# A minibinder on the strands and loops of a PemK/MazF-like toxin

The binder covered a patch of strands and loops on a PemK-like, MazF-like toxin from a type II toxin-antitoxin system of Alkalibacterium. This surface combined exposed hydrophobic side chains with a neighbouring group of basic ones. All structures and binding effects described here were computed, and none was measured.

Target sequence: MHGSKMMNKTISPNDVVGLYVSYLDGTGGKRRPVLILKTYKEELSFFRLTSQYESKSSKIRKQYYPIKHWKEAGLKKPSWIDVGSVLKVNRTHLDSVTKIGALDTDDIDGLAQFIKKIDYHK

Starting sequence of the 86-residue binder: MTQKEAIKIFKKGLKKYGKKYGKKYAKVLKKIILILMLGSNLPEKDLKKFVKAFKKDPSLKNVKKIFKKLEKKIDKEEDEYEEEEQ

Initially, the binder's helix 2 lay across the target's Leu19, Val21, Val89, His93 and Leu94, and the loop after it met the target's Arg32 and Arg48. Helix 4 rested against the target's Tyr23 and Leu24, and an acidic tail ran past its Lys30, Arg31 and Gln52.

## The end of helix 2 and the acidic tail

In trial 1, modelling L38I with N41S suggested poorer binding than the starting design. The binder's Ile38 kept leucine's contacts with the target's Leu19, Val21 and Arg32 and added Lys30. In the following loop, the shorter Ser41 lost asparagine's hydrogen bond to the target's Arg48, a possible cost, though neither change was tested alone.

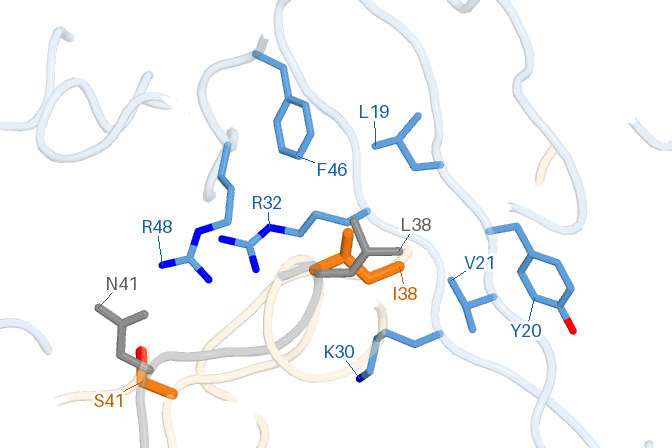
L38I and N41S near the target's Leu19, Val21, Arg32 and Arg48, with old side chains gray, new ones orange and target residues blue. Each close-up shows one of several predicted models, with close polar atoms joined by dashes; the text counts only contacts that most of the models share.

When trial 2 introduced K64R and E77H, predicted binding was essentially unchanged. In helix 4, Arg64 only grazed the target's Leu24, where lysine had rested. In the tail, Glu77 had been marginally in reach of the target's Lys30 and histidine found no steady partner, so little seemed to be at stake.

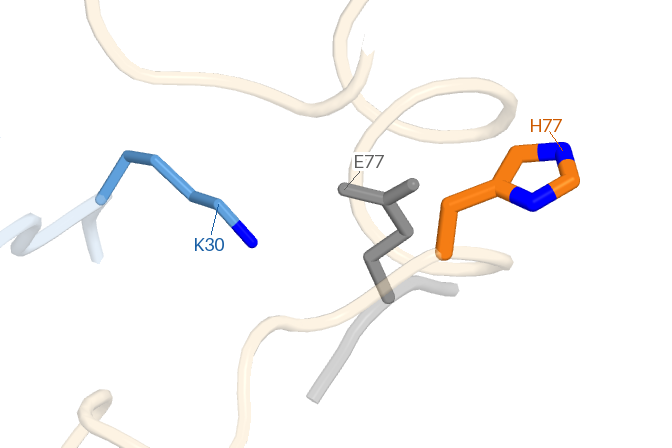
E77H beside the target's Lys30.

The E77W and E84G changes of trial 3 seemed to hurt predicted binding badly. Trp77 leaned on the target's Lys30, while binder position 84 had no lasting contact before or after. The binder shifted, its Ile35 and Leu38 leaving the target's Tyr23 and Val21, respectively. The gains in the tail apparently did not repay these hydrophobic losses.

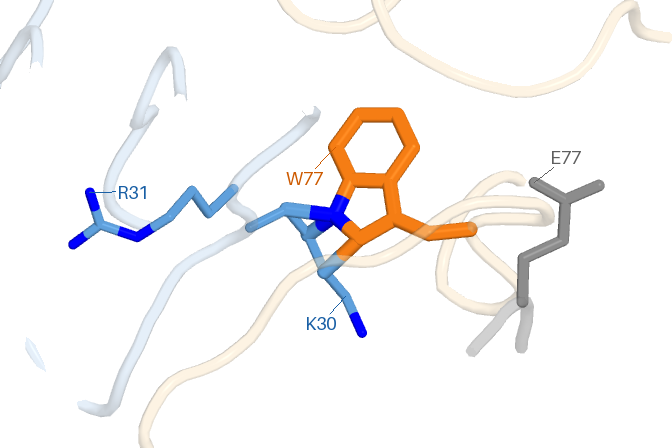
E77W with the target's Lys30 and Arg31.

Trial 4's N41V and E80Q variant was a weaker predicted binder than the best design so far. Valine's side chain could not replace Asn41's hydrogen bond to the target's Arg48. In the tail, Gln80 gave up both a negative charge near a basic surface and its contact with the target's Gln52.

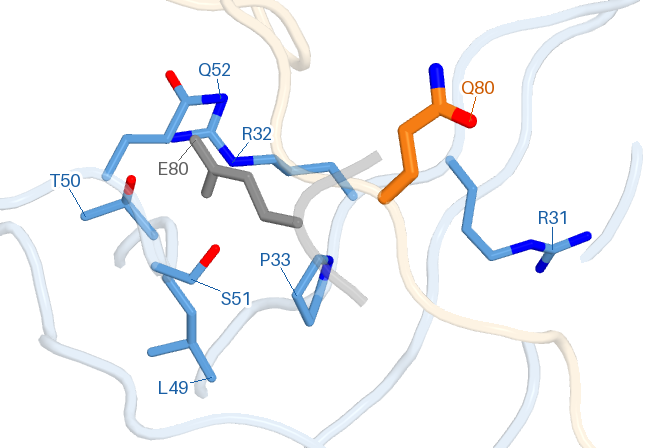
E80Q near the target's Arg32, Thr50 and Gln52.

Modelling K30S with E80F in trial 5 suggested much poorer binding. Ser30 in helix 2 still met the target's His93, but Phe80 only brushed its Gln52 and Lys77. The binder moved and lost the hydrogen bond from its Asn41 to the target's Arg48.

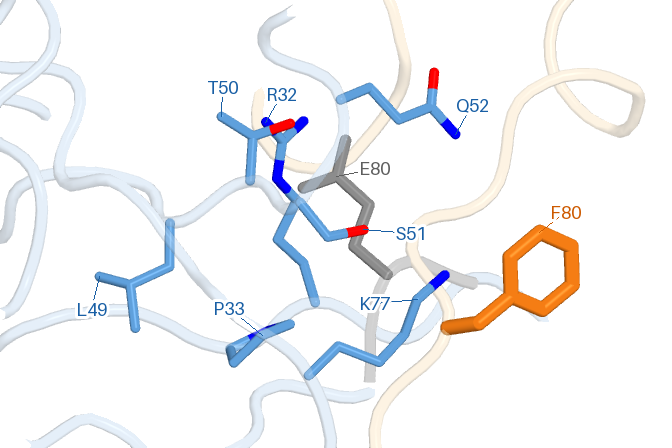
E80F near the target's Thr50, Gln52 and Lys77.

## Helix 4 and the target's Tyr23 loop

With K4E and E71D introduced in trial 6, predicted binding weakened sharply. Glu4 in helix 1 settled against the target's Ser85. Asp71 in helix 4 still touched the target's Tyr23 and avoided glutamate's close approach to the like-charged Asp25. However, the binder shifted, separating its Leu34 from the target's Leu94 and its Ile35 from Val21 and Tyr23, which probably outweighed any electrostatic relief.

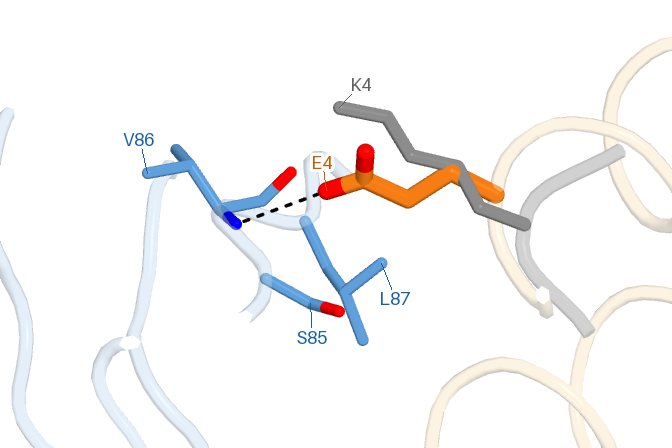
K4E beside the target's Ser85, Val86 and Leu87.

The F67M and E80D changes of trial 7 seemed to help predicted binding, and both were carried forward. Flexible Met67 in helix 4 covered the target's Tyr23 and Leu24, as phenylalanine had. Asp80 moved from the target's Gln52 to a backbone hydrogen bond with Lys77. The binder's Glu71 also gained a hydrogen bond to the target's Leu24 backbone, and its Leu38 reached Tyr20. The benefit could have come from either change.

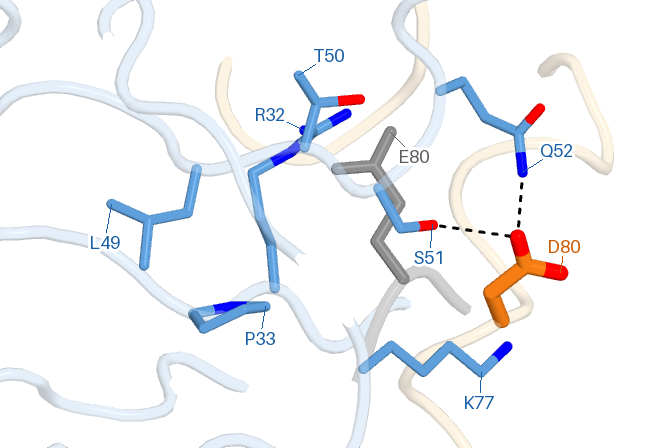
E80D near the target's Thr50, Gln52 and Lys77.

The L38I and E71A variant of trial 8 was predicted to bind more weakly than this new best design. Ile38 lost side-chain contact with the target's Tyr20 and Arg32, and Ala71 could not hydrogen-bond to its Leu24 backbone. The salt bridge from the binder's Lys68 to the target's Asp25 disappeared too, suggesting a looser hold by helix 4.

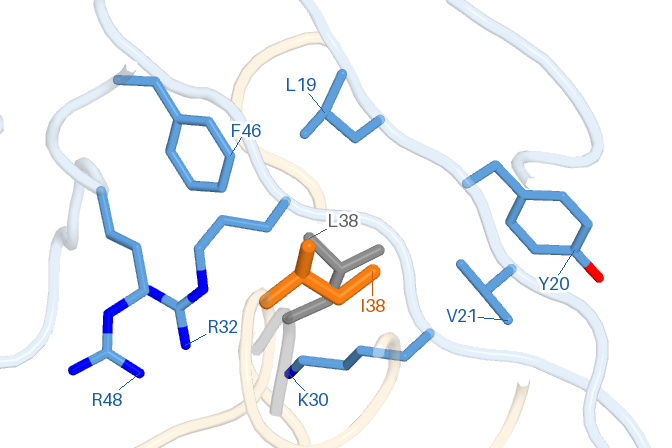
L38I among the target's Leu19, Tyr20, Val21 and Arg32.

## Around the target's Arg32 and Arg48

For L38W with E85D, in trial 9, the model suggested far poorer binding. Binder position 85 stayed clear of the target. Trp38 reached more target residues than leucine had, including Val89 and Leu94, but the binder shifted and its Lys31 lost its hydrogen bonds to the target's Ser22. The large ring seemed to fit only by displacing helix 2.

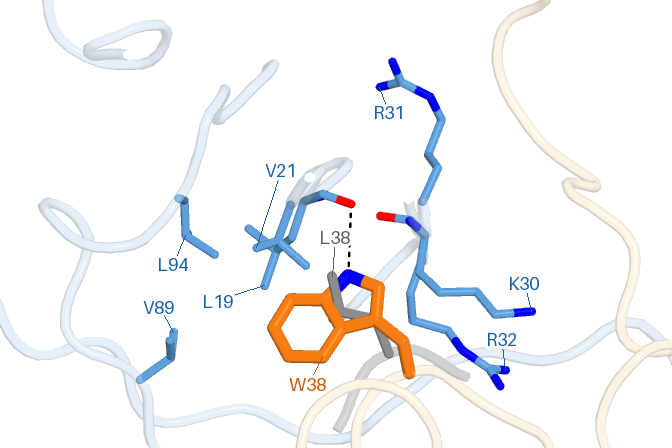
L38W among the target's Leu19, Val21, Arg32, Val89 and Leu94.

When trial 10 introduced G39S and S40M after helix 2, predicted binding improved, and both were kept. Ser39 retained glycine's backbone hydrogen bond to the target's Arg48 but not the one to Arg32. Where Ser40 had hardly reached the surface, methionine lay against the target's Arg32, Arg48, Thr50, Tyr64 and Asp82. Arginine's hydrocarbon stem can accommodate a nonpolar neighbour, making this packing a plausible but unisolated source of the gain. The binder's Asn41 lost its bond to the target's Arg48, which was evidently dispensable here.

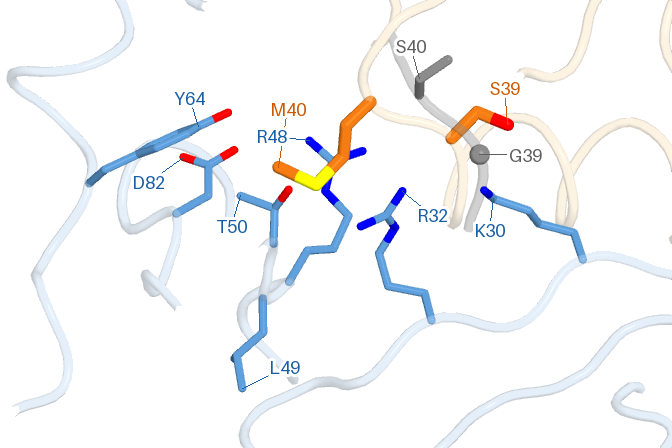
S40M and G39S with the target's Arg32, Arg48, Thr50, Tyr64 and Asp82.

## The tail and the face of helix 2

The E77L and D79E changes of trial 11 seemed to do nothing to predicted binding. By then, Glu77 formed salt bridges with the target's Lys30 and Arg32, and Asp79 with its Arg31. Neither replacement held a steady contact. The binder shifted and its Asp80 and Tyr81 found other partners, suggesting that the tail could trade contacts cheaply.

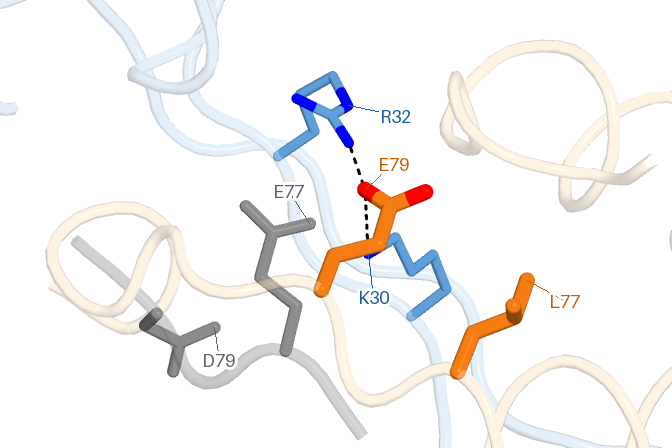
E77L and D79E near the target's Lys30 and Arg32, with the old binder laid onto the new pose.

Trial 12's M37Y and E77P variant was a weaker predicted binder than the best design so far. Tyr37 in helix 2 kept the backbone bond to the target's Arg48 and added contacts along Leu87 to Val89. Pro77 lost glutamate's salt bridges, but so had leucine without an overall penalty. The contacts therefore left the decline unexplained, although proline's rigidity might have contributed.

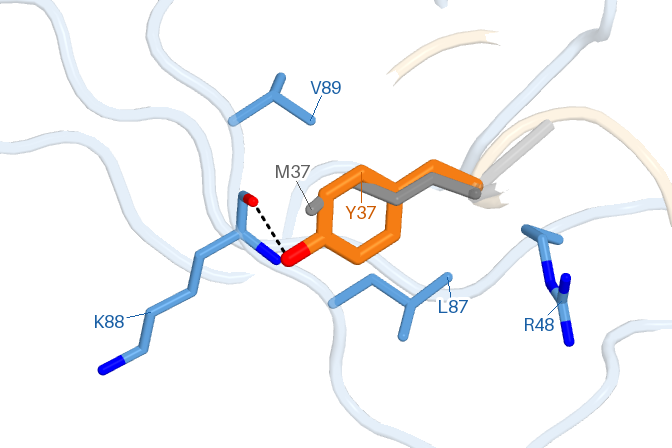
M37Y beside the target's Arg48, Leu87, Lys88 and Val89.

Modelling K31N with L34E in trial 13 suggested poorer binding. Asn31 still hydrogen-bonded to the target's backbone but lost lysine's bond to the Ser22 side chain and its salt bridge to Asp95. Of Leu34's target partners, Val21, Val89, His93 and Leu94, glutamate kept only Val21. A charge probably suited this largely nonpolar patch poorly.

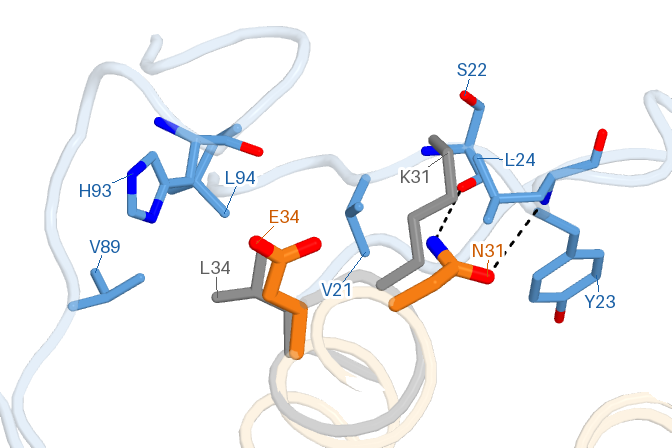
K31N and L34E facing the target's Val21, Ser22, Val89, His93 and Leu94.

With D79Y and E83D introduced in trial 14, predicted binding stayed about the same. Tyr79 gave up the salt bridge to the target's Arg31, and the shorter Asp83 scarcely reached that arginine. Again, the tail's charge pairs appeared expendable.

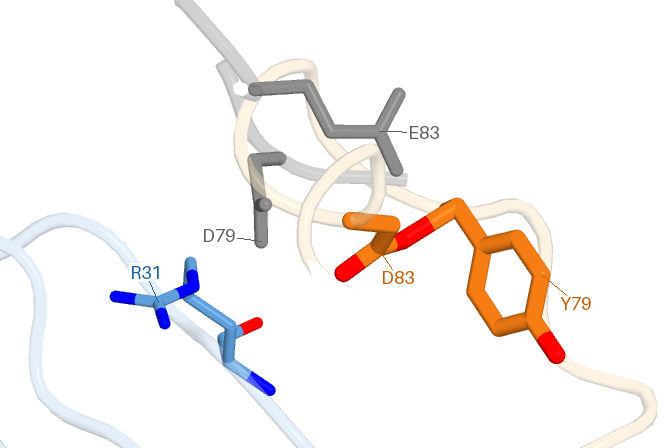
D79Y and E83D near the target's Arg31, with the old binder laid onto the new pose.

The V28A and D80Y changes of trial 15 seemed to make no difference to predicted binding. Ala28 in helix 2 sat against the target's Leu24. Tyr80 exchanged aspartate's hydrogen bonds to the target's Ser51 for bonds to the Leu49 and Thr50 backbone, and spread from Pro33 to Lys77. This broader contact brought no evident net gain.

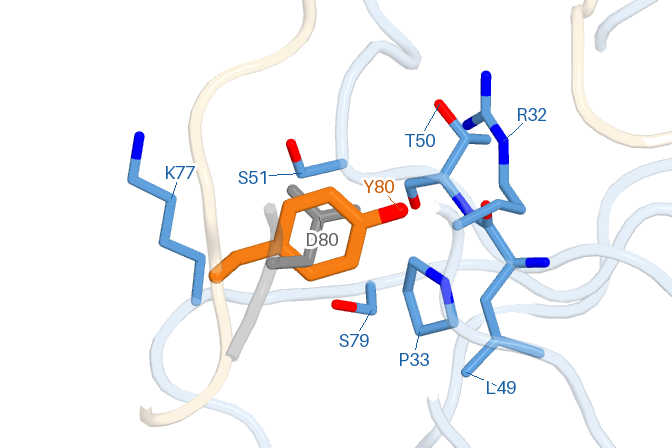
D80Y among the target's Pro33, Thr50, Ser51 and Lys77.

## Helix 2 and its following loop

The K30I and I35L variant of trial 16 was predicted to bind more strongly than the best design so far, and replaced it. Both positions kept their target partners: His93 for Ile30, and Val21 and Tyr23 for Leu35. The binder's Val28, Met37 and Leu38 gained packing against the target's Leu24, Leu87 and Val21, respectively. Together, the changes appeared to seat helix 2 more snugly.

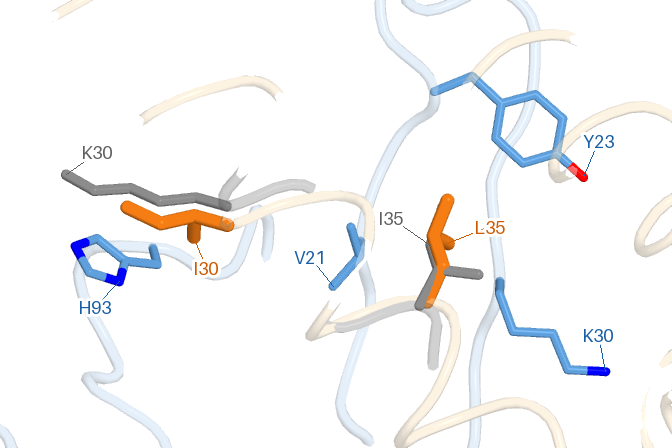
I35L and K30I with the target's Val21, Tyr23 and His93.

In trial 17, modelling M40Y with N41Y suggested much poorer binding, and the binder could not be placed with confidence. Met40 had lain against the target's Arg32 and Arg48, and Asn41 had by then hydrogen-bonded to its Gln52 and Lys56. Adjacent aromatic rings may have been too bulky for this loop.

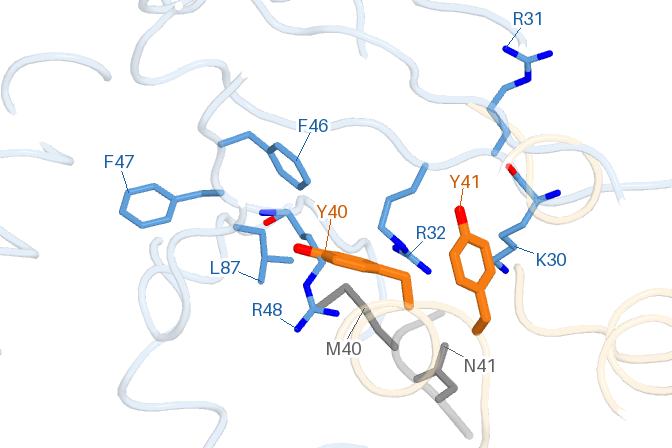
M40Y and N41Y near the target's Arg32, Phe46 and Arg48, with the variant laid onto the earlier design's pose.

When trial 18 introduced K4N and L38E, predicted binding fell steeply, again without a reliable arrangement of the complex. The binder's Lys4 had been peripheral, whereas its Leu38 had nestled against the target's Leu19 and Val21. Burying a carboxylate there was the likelier problem, although both trials that replaced Lys4 fared badly.

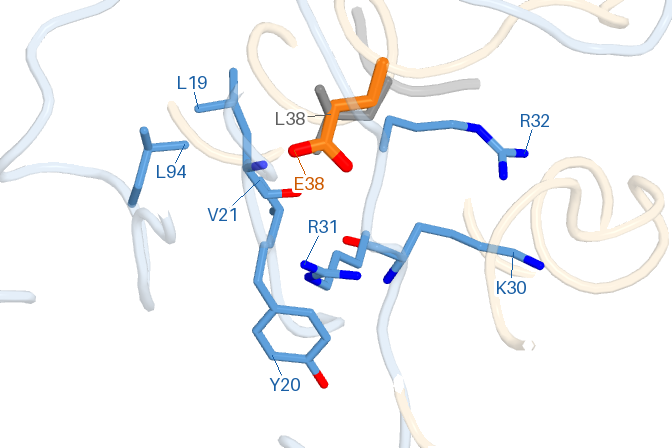
L38E near the target's Leu19, Val21, Lys30 and Arg32.

The M40R and I74L changes of trial 19 seemed to hurt predicted binding. Arg40 abandoned methionine's packing and only skimmed the target's Arg32, plausibly repelled by the arginines there. Leu74 in helix 4 gained a backbone bond to the target's Lys30 but lost contact with Tyr23.

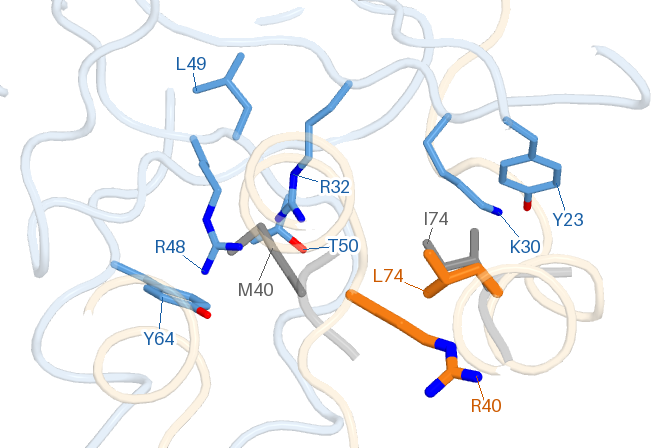
M40R and I74L with the target's Tyr23, Lys30, Arg32 and Arg48.

## What this surface asks of a binder

The best design overall came from trial 16 and carried K30I, I35L, G39S, S40M, F67M and E80D. It was predicted to bind far better than the start, with a confidently modelled interface.

Final sequence: MTQKEAIKIFKKGLKKYGKKYGKKYAKVLIKIILLLMLSMNLPEKDLKKFVKAFKKDPSLKNVKKIMKKLEKKIDKEEDDYEEEEQ

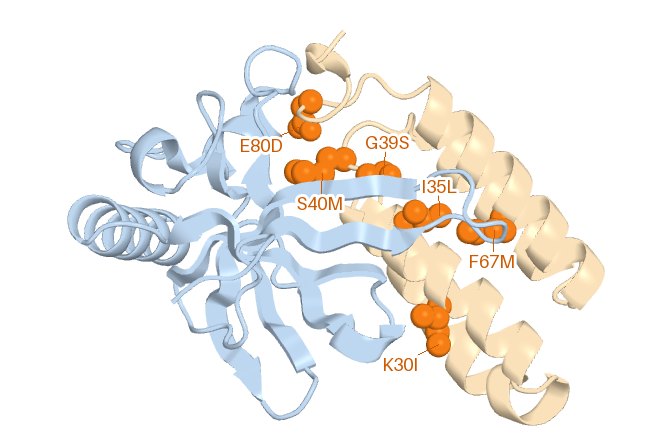
The whole final complex, with the target pale blue, the binder pale orange and side chains that differ from the start as orange spheres.

Because changes came in pairs, individual preferences remained inferences. The predictions favored an aliphatic face on helix 2: Ile30 against the target's His93, and leucines at 34, 35 and 38 over its Leu19, Val21, Tyr23, Val89 and Leu94. They also favored a flexible, uncharged Met40 against the target's Arg32 and Arg48. Around this core, the binder's Lys31 supplied polar bonds to the target's Ser22 and Asp95, while its Met67 and Glu71 held the Tyr23 and Leu24 loop.

The predictions disfavored variants with an acid at binder position 34 or 38, isoleucine or tryptophan at 38, arginine or tyrosine at 40, or replacements of Lys4, Asn41 or Glu71. The tail tolerated several changes, though variants with tryptophan or proline at 77, or glutamine or phenylalanine at 80, fared worse. Above all, the predictions favored keeping helix 2 closely seated over adding contacts that displaced it.